The target was an aminoglycoside 6-adenylyltransferase from Butyrivibrio fibrisolvens, or possibly one domain of it: MNCLEETQTIFADTPTKEIFDNTCNEFWWVMKTFAEYTLRKELPSAMFYLNVAIRDLLNKMLRWHIYLESGKPVDMGVLDSKFEELLEDELFALYKKTYPSADYDQIWSAFNAVATLWNKAGNMVADSCGFPYPEKTEIEMMEFIARLKEN

The starting design was a 78-residue minibinder: MEERRELLEEAQEAKSKINARLALSDSFDEELDRMAFEVLRDFYEVKRAIESDDVDDEEAEELAERFYEHFEELADRI

Backbone model:
């Protein structure tokens, strides 16, 4: 009983408004940076942002959602391994689409899946906590990224 | 173990705040982009090391110190 569990057993927690807002702002910043690396075809840099930074934020939002739906601490499993059993079918179907091959068309498809899943889960979390969802910032960032792609 | 978890939590708050400020600044600058990447890289090295239990308290503190050096440089620029 004395070994450290590799456990960062992650119990979903309720965010404060400040934490929620900062997390949303950070998410759009890393999404923009991901889009920029993808457009420049800097694949390893783009994949760091998608697989590490964006994944971490997306999974945090989903953990908040799961906790708020259950109303009590929930065991997410190692590295969120229980997401398939804990998330609604629609959300997990989107979650699967966030994992692309290293093909740039598939990477853009994953970008859109991440943004869609974030919007859905983020609105659910905001509604449950009584926070406004920062829709304006999301729209402005998505418009900015769309303009970069036209370049 | 508990001390390392607190270290990670503090670093995570710092990372989230500075990245949120970057999102609001509208500035784009190659130097700023590079500094922001260094902060993220250092943060995820701290997170991985602590979460995988690969480091003792002293080693975790050394990784966090490198993170905070880059964090402070970026914070001074923005």
């Amino acid at each position: 009983m004395n070994c450290l569990e590799e456990t960062q057993t992650i119990f979903a927690d309720t965010p404060t408004k400040e934490i929620f807002d900062n997390t949303c702002n950070e998410f759009w910043w890393v999404m923009k940076t991901f889009a920029e690396y993808t457009l420049r075809k800097e694949l390893p840099s783009a994949m760091f942002y998608l697989n590490v930074a964006i994944r971490d934020l997306l999974n945090k939002m989903l953990r908040w959602h799961i906790y708020l739906e259950s109303g009590k601490p929930v065991d997410m499993g190692v590295l969120d391994s229980k997401f398939e059993e804990l998330l609604e079918d629609e959300l997990f179907a989107l979650y699967k689409k966030t994992y692309p091959s290293a093909d740039y068309d598939q990477i853009w498809s994953a970008f859109n899946a991440v943004a869609t899943l974030w919007n859905k889960a983020g609105n659910m979390v905001a509604d449950s906590c009584g926070f406004p969802y920062p829709e304006k910032t999301e729209i402005e960032m998505m418009e900015f990224i769309a303009r970069l792609k036209e370049n | 173990m508990e001390e390392r978890r607190e270290l990670l939590e503090e670093a995570q708050e710092a990372k989230s705040k500075i990245n949120a400020r970057l999102a609001l600044s509208d500035s784009f600058d190659e130097e700023l982009d590079r500094m922001a990447f260094e902060v993220l890289r250092d943060f995820y090295e701290v997170k991985r090391a602590i979460e995988s239990d690969d480091v003792d308290d002293e080693e975790a503190e050394e990784l966090a110190e490198r993170f905070y050096e880059h964090f402070e440089e970026l914070a001074d620029r923005i």

The site was a helical face of the target. Binder helix 1 lay along target Asn22, Asn25, Glu26 and Trp29, and the following loop touched target Glu36. Binder helix 2 ran from target Trp29 across Phe48, Tyr49, Val52 and Ala53 to Asp56. All structures and binding outcomes here came from calculation, not from experiment. Each mutant was built on the best design so far, the incumbent, and compared with it.

The first mutant changed binder Arg5 to Asn in helix 1 and Ile50 to Leu in helix 2. Neither original residue had a lasting contact with the target. The pair was predicted to be harmful, and the mutant could not be placed on the target with confidence. The contacts did not explain this loss.

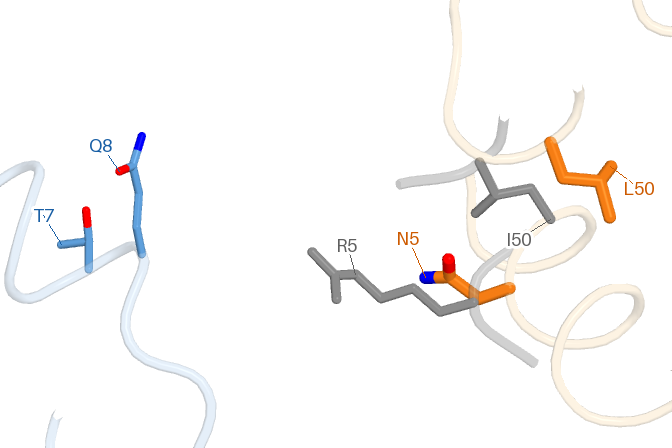
Arg5 to Asn and Ile50 to Leu are shown with target Thr7 and Gln8, with old side chains gray, new ones orange and target residues blue. Throughout, dashed lines are the polar contacts of just the one model drawn; a bond that most other predictions lack is treated as absent in the text.

Binder Leu22 to Ile was combined with Phe28 to Val. Leu22, in helix 1, had rested against target Trp29, and Phe28, in the loop, against target Glu36. This mutant underperformed in silico and had no reliable pose. Isoleucine branches close to the backbone and valine has much less reach than phenylalanine, so either could have loosened the fit.

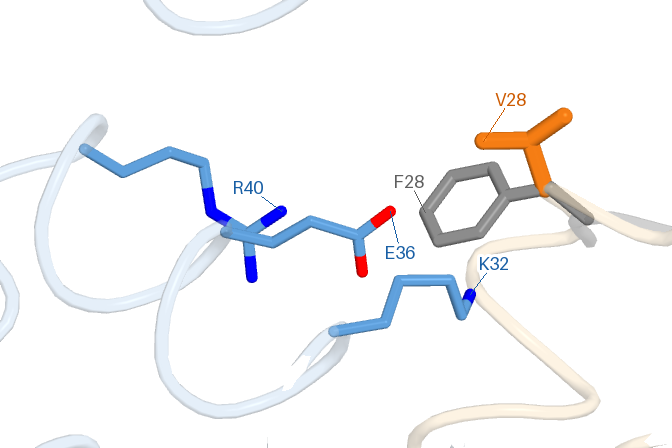
Phe28 to Val is shown with target Lys32, Glu36 and Arg40.

Binder Tyr44 to Trp was tested alone. This helix 2 tyrosine had covered target Val52, Ala53 and Asp56, and had made a hydrogen bond to the aspartate. The calculation disfavored the replacement and left the binding mode uncertain. Tryptophan is bulkier and lacks the hydroxyl, so it probably could not reproduce both the packing and the bond.

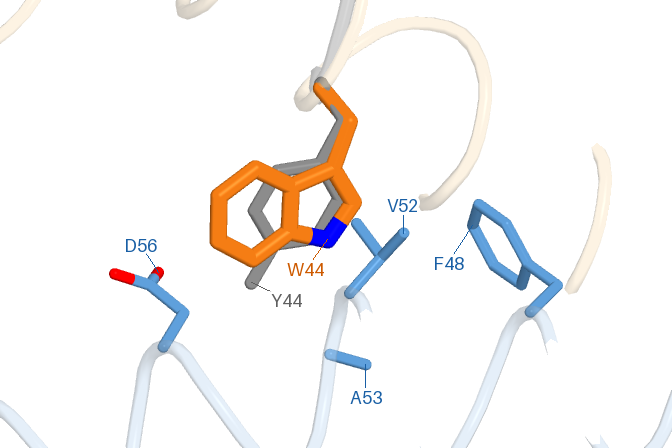
Tyr44 to Trp, laid onto the earlier design's pose, is shown with target Phe48, Val52, Ala53 and Asp56.

In binder helix 2, Asp33 to Asn was paired with Ala36 to Phe. The aspartate had only grazed target Tyr37 and Arg40, while the alanine sat against target Trp29. Together they were predicted to weaken binding. No dependable complex emerged. A phenyl ring may have been too large for the space beside Trp29, although the two effects could not be separated.

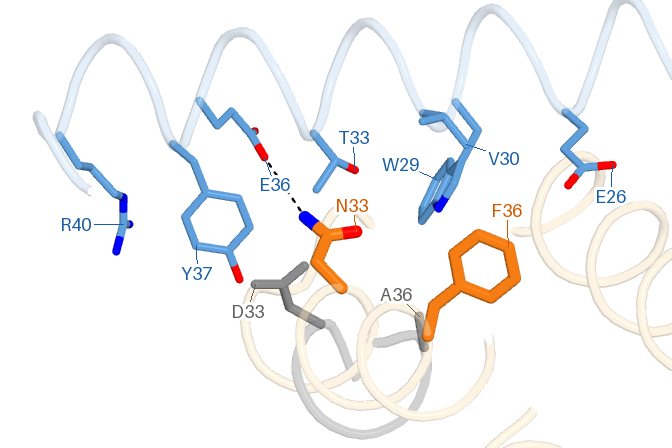
Asp33 to Asn and Ala36 to Phe are shown with target Trp29, Glu36, Tyr37 and Arg40.

Another mutant carried binder Leu22 to Phe and Tyr44 to Phe, altering one contact with target Trp29 and the contacts with target Val52, Ala53 and Asp56. It underperformed the starting design in silico, without a trustworthy pose. Phenylalanine cannot make the tyrosine's hydrogen bond to Asp56, a plausible cost, but the added bulk at position 22 could also have mattered.

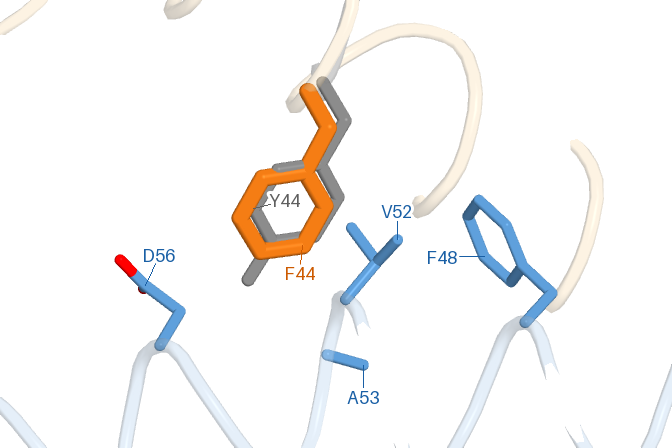
Tyr44 to Phe is shown with target Phe48, Val52, Ala53 and Asp56.

Binder Asn19 to Met changed a helix 1 residue that had hydrogen-bonded to target Glu26 and lain against both Glu26 and Trp29. The replacement was predicted to strengthen binding greatly, and the mutant became the incumbent. Methionine kept both packing contacts without the hydrogen bond. Binder Lys15 now leaned on target Glu26, and binder Asp33 formed a salt bridge with target Lys32. Meanwhile, binder Ser16 lost its bond to Glu26 and Leu40 lost contact with Trp29. A flexible, nonpolar chain probably suited the tryptophan ring and the glutamate's carbon stem better than an amide did.

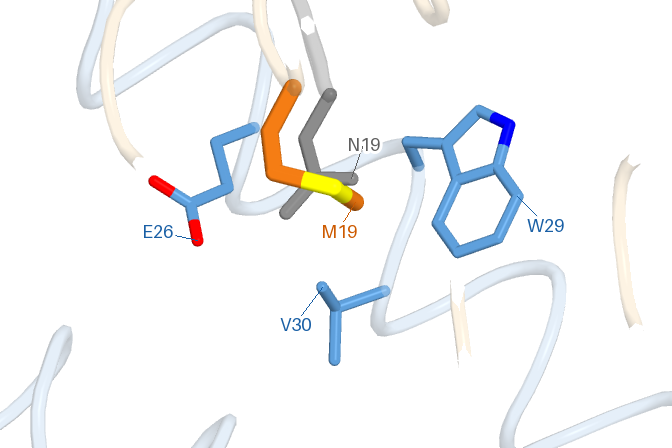
Asn19 to Met is shown with target Glu26, Trp29 and Val30.

On the Met19 incumbent, binder Ala23 to Thr was joined by Ala36 to Asn. Both alanines had touched target Trp29, and Ala23, in helix 1, had also touched Asn25. The calculation strongly disfavored this mutant. Thr23 made a hydrogen bond to the backbone of target Asn25 and Asn36 stayed against Trp29, but the pose shifted and binder Lys15 no longer rested on target Glu26. Polar groups may have been poor substitutes for the methyls around the tryptophan.

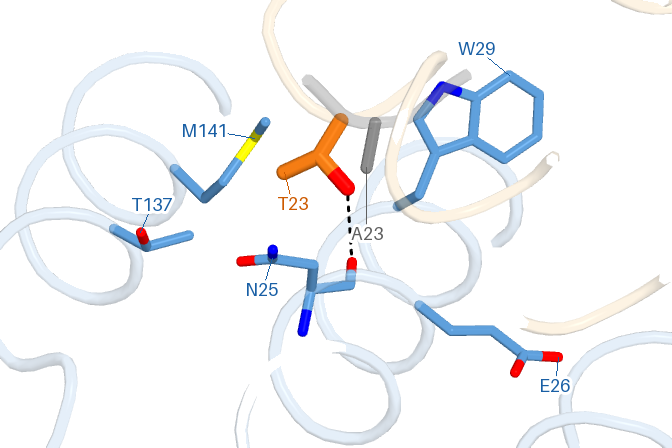
Ala23 to Thr is shown with target Asn25, Glu26, Trp29 and Met141.

Binder Ala23 to Met and Tyr44 to Leu were made together. The alanine had met target Asn25 and Trp29, and the tyrosine target Val52, Ala53 and Asp56. The combination was predicted to be very harmful, and its placement was unreliable. Leucine offers neither a ring nor a hydroxyl, which may have accounted for the loss. The effect of Met23 itself remained unknown.

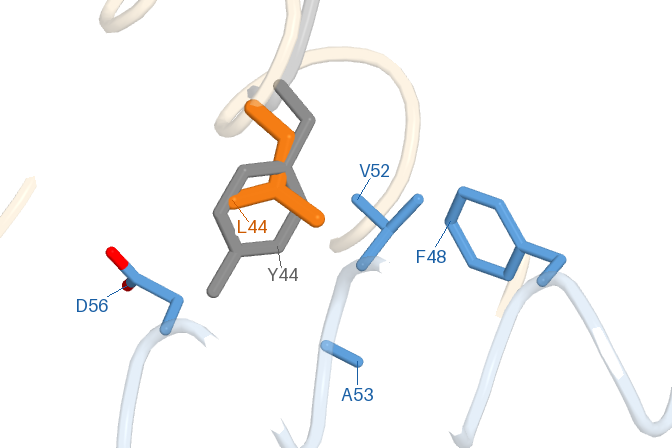
Tyr44 to Leu is shown with target Phe48, Val52, Ala53 and Asp56.

Binder Ala36 to Leu, on its own, enlarged the helix 2 side chain that faced target Trp29. Predicted binding weakened sharply, and no convincing pose was found. Phenylalanine and asparagine here had also been part of losing mutants, so the simplest inference was that the position had room for little more than a methyl group.

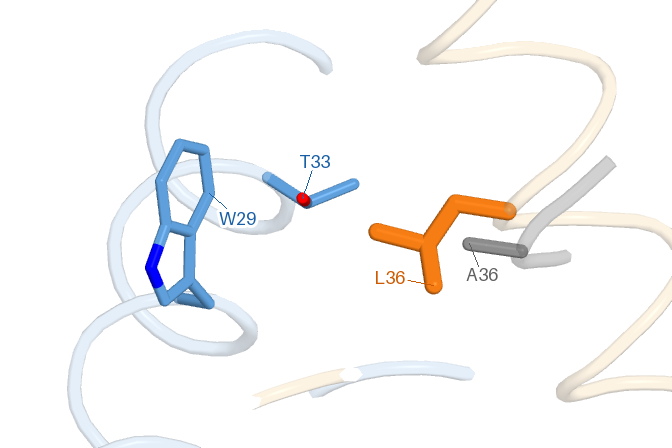
Ala36 to Leu is shown with target Trp29 and Thr33.

Binder Leu8 to Ala and Ala20 to Lys both fell in helix 1. Leu8 had no consistent target contact, whereas Ala20 had touched target Asn22. The mutant underperformed badly in silico, and its position on the target was unresolved. A long, charged lysine may have crowded Asn22, or trimming Leu8 may have disturbed the binder's own packing.

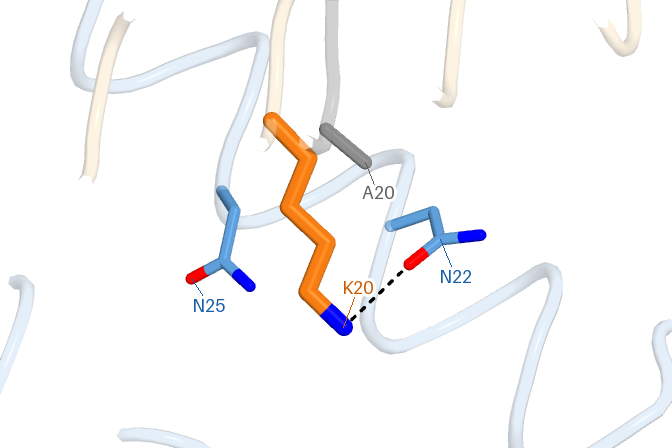
Ala20 to Lys is shown with target Asn22 and Asn25.

Binder Asp33 to His replaced an aspartate that, in the incumbent, formed a salt bridge with target Lys32 while sitting near the like charge of target Glu36. It was strongly disfavored by the calculation. Histidine hydrogen-bonded to Glu36, but the salt bridge was gone and binder Phe37 lost contact with target Tyr49. The rigid ring may have fitted poorly, though the contacts did not fully explain so large a drop.

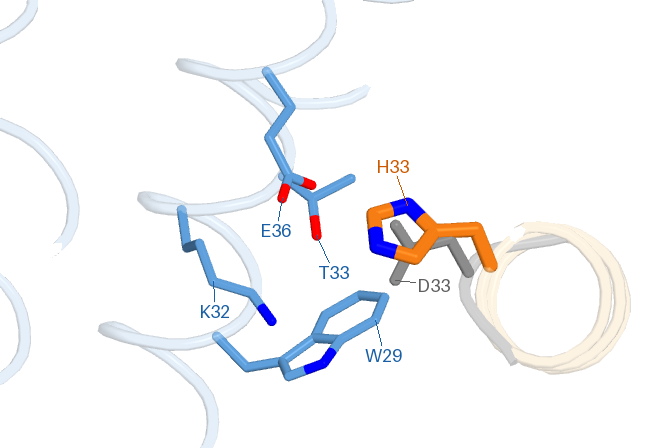
Asp33 to His is shown with target Trp29, Lys32, Thr33 and Glu36.

Binder Glu13 to Asp accompanied Asp33 to Glu. Glu13, in helix 1, had no regular target partner, and Asp33 was paired with target Lys32. The replacements were predicted to be helpful, and both were carried forward. Asp13 still had no steady contact. Glu33 remained close to target Glu36 but now made its salt bridge with Arg40. Binder Phe28 gained contact with target Trp29, while binder Phe37 lost target Tyr49. The longer side chain at position 33 may have allowed better seating, but neither replacement was tested alone.

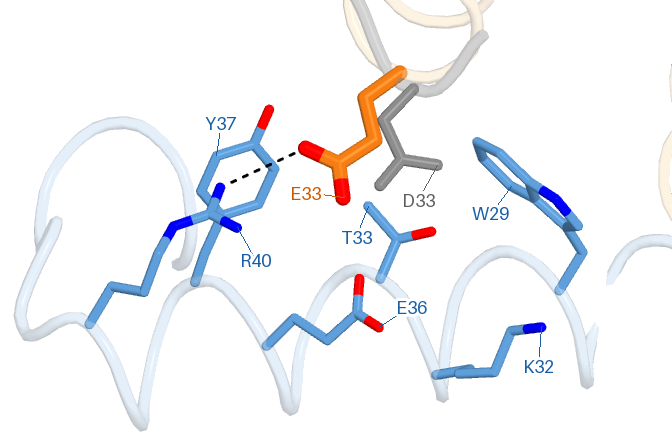
Asp33 to Glu is shown with target Lys32, Glu36, Tyr37 and Arg40.

Binder Ala20 to Ser added a hydroxyl to the residue that touched target Asn22. The calculation favored it, making this mutant the incumbent. Serine kept that contact and formed hydrogen bonds to target Asn22 and Asn25. A small polar group apparently could engage both amides without the bulk that lysine had brought.

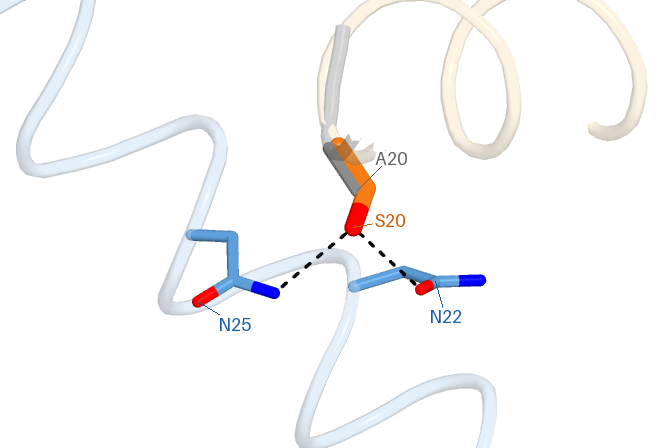
Ala20 to Ser is shown with target Asn22 and Asn25.

Binder Glu33 to Asn removed a carboxylate that by now had a salt bridge to target Arg40, along with packing and a hydrogen bond to target Tyr37. The replacement was predicted to be harmless but brought no clear gain, so Glu33 stayed. Asparagine only brushed target Trp29, Glu36 and Tyr49, and binder Phe28 lost contact with Trp29. Binder Glu30 took over the bridge to Arg40, which may explain why the charge at position 33 was dispensable.

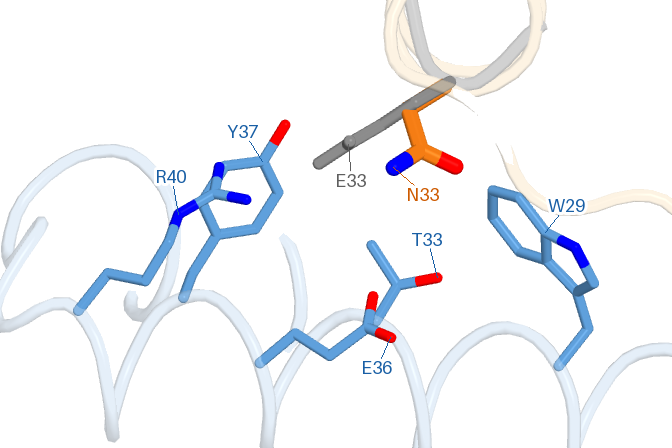
Glu33 to Asn is shown with target Trp29, Glu36, Tyr37 and Arg40.

Binder Leu24 to Tyr altered a helix 1 residue lying against target Asn25. The mutant underperformed in silico. Tyrosine touched the same asparagine and found no new partner, while binder Lys15 stopped packing against target Glu26. The larger ring may have nudged the helix without adding anything useful.

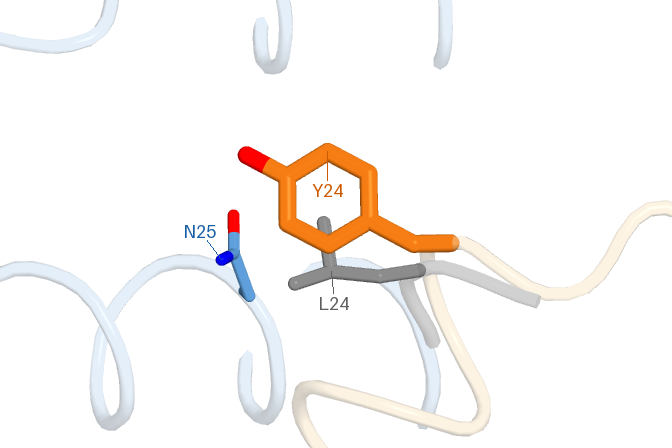
Leu24 to Tyr is shown with target Asn25.

Binder Ala23 to Leu was combined with Phe28 to Trp. The alanine had contacted target Asn25 and Trp29, and the loop phenylalanine target Trp29 and Glu36. The pair was predicted to strengthen binding and was kept. Leu23 retained both contacts and added target Trp28 and Met141. The binder's own Trp28 lay against target Trp29, Lys32, Met141 and Phe144. Binder Ser16 regained its bond to target Glu26 and touched Asn22, and Ser20 packed on target Asn25. The contacts of binder Met19 with Trp29, Leu24 with Asn25 and Glu33 with Arg40 were lost. Covering more nonpolar surface probably drove the gain, though neither replacement could be credited alone.

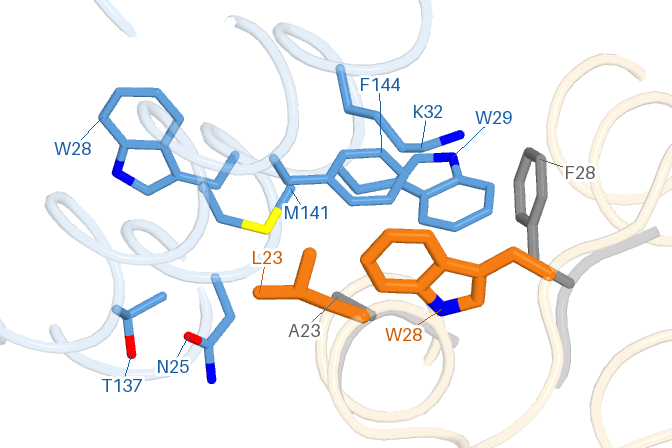
Phe28 to Trp and Ala23 to Leu are shown with target Asn25, Trp28, Trp29, Lys32, Met141 and Phe144.

That mutant was the best overall, with a confidently modelled interface and predicted binding far better than the start. It carried Asp13, Met19, Ser20, Leu23, Trp28 and Glu33.

Its sequence was: MEERRELLEEAQDAKSKIMSRLLLSDSWDEELERMAFEVLRDFYEVKRAIESDDVDDEEAEELAERFYEHFEELADRI

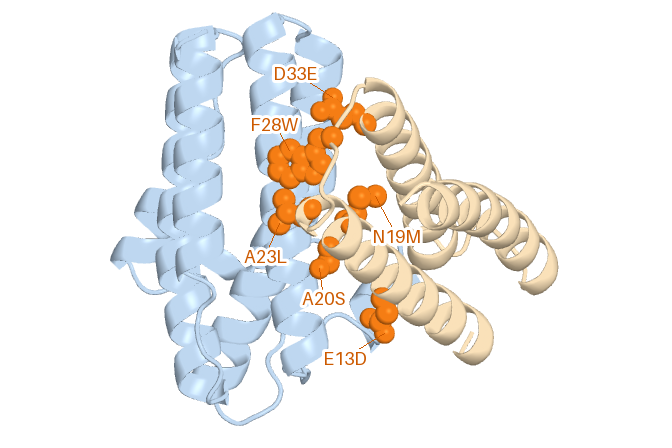
The whole final complex is shown with the target pale blue, the binder pale orange and the side chains that differ from the start as orange spheres.

The predictions favored nonpolar packing around target Trp29, supplied by binder Leu22, Leu23, Trp28 and a small Ala36. Leucine at 23 and tryptophan at 28, taken together, extended that patch to target Met141 and Phe144. Helix 1 did best with methionine at 19 against target Glu26, which Lys15 and Ser16 engaged through polar contacts, and with serine at 20 bonding to target Asn22 and Asn25.

In helix 2, binder Phe37 and Leu40 covered target Phe48 and Tyr49, although neither was varied. Tyrosine was preferred at 44, with a ring for target Val52 and Ala53 and a hydroxyl for Asp56, which also formed a salt bridge with binder Lys47. Position 33 accepted glutamate or asparagine, and the glutamate ended up paired with target Lys32.

The calculations argued most directly against leucine at binder position 36, histidine at 33, tyrosine at 24 and tryptophan at 44. Paired replacements also cast doubt on other enlargements at 36, lysine at 20, threonine at 23, valine at 28, and the substitutes tried for Leu22 and Tyr44.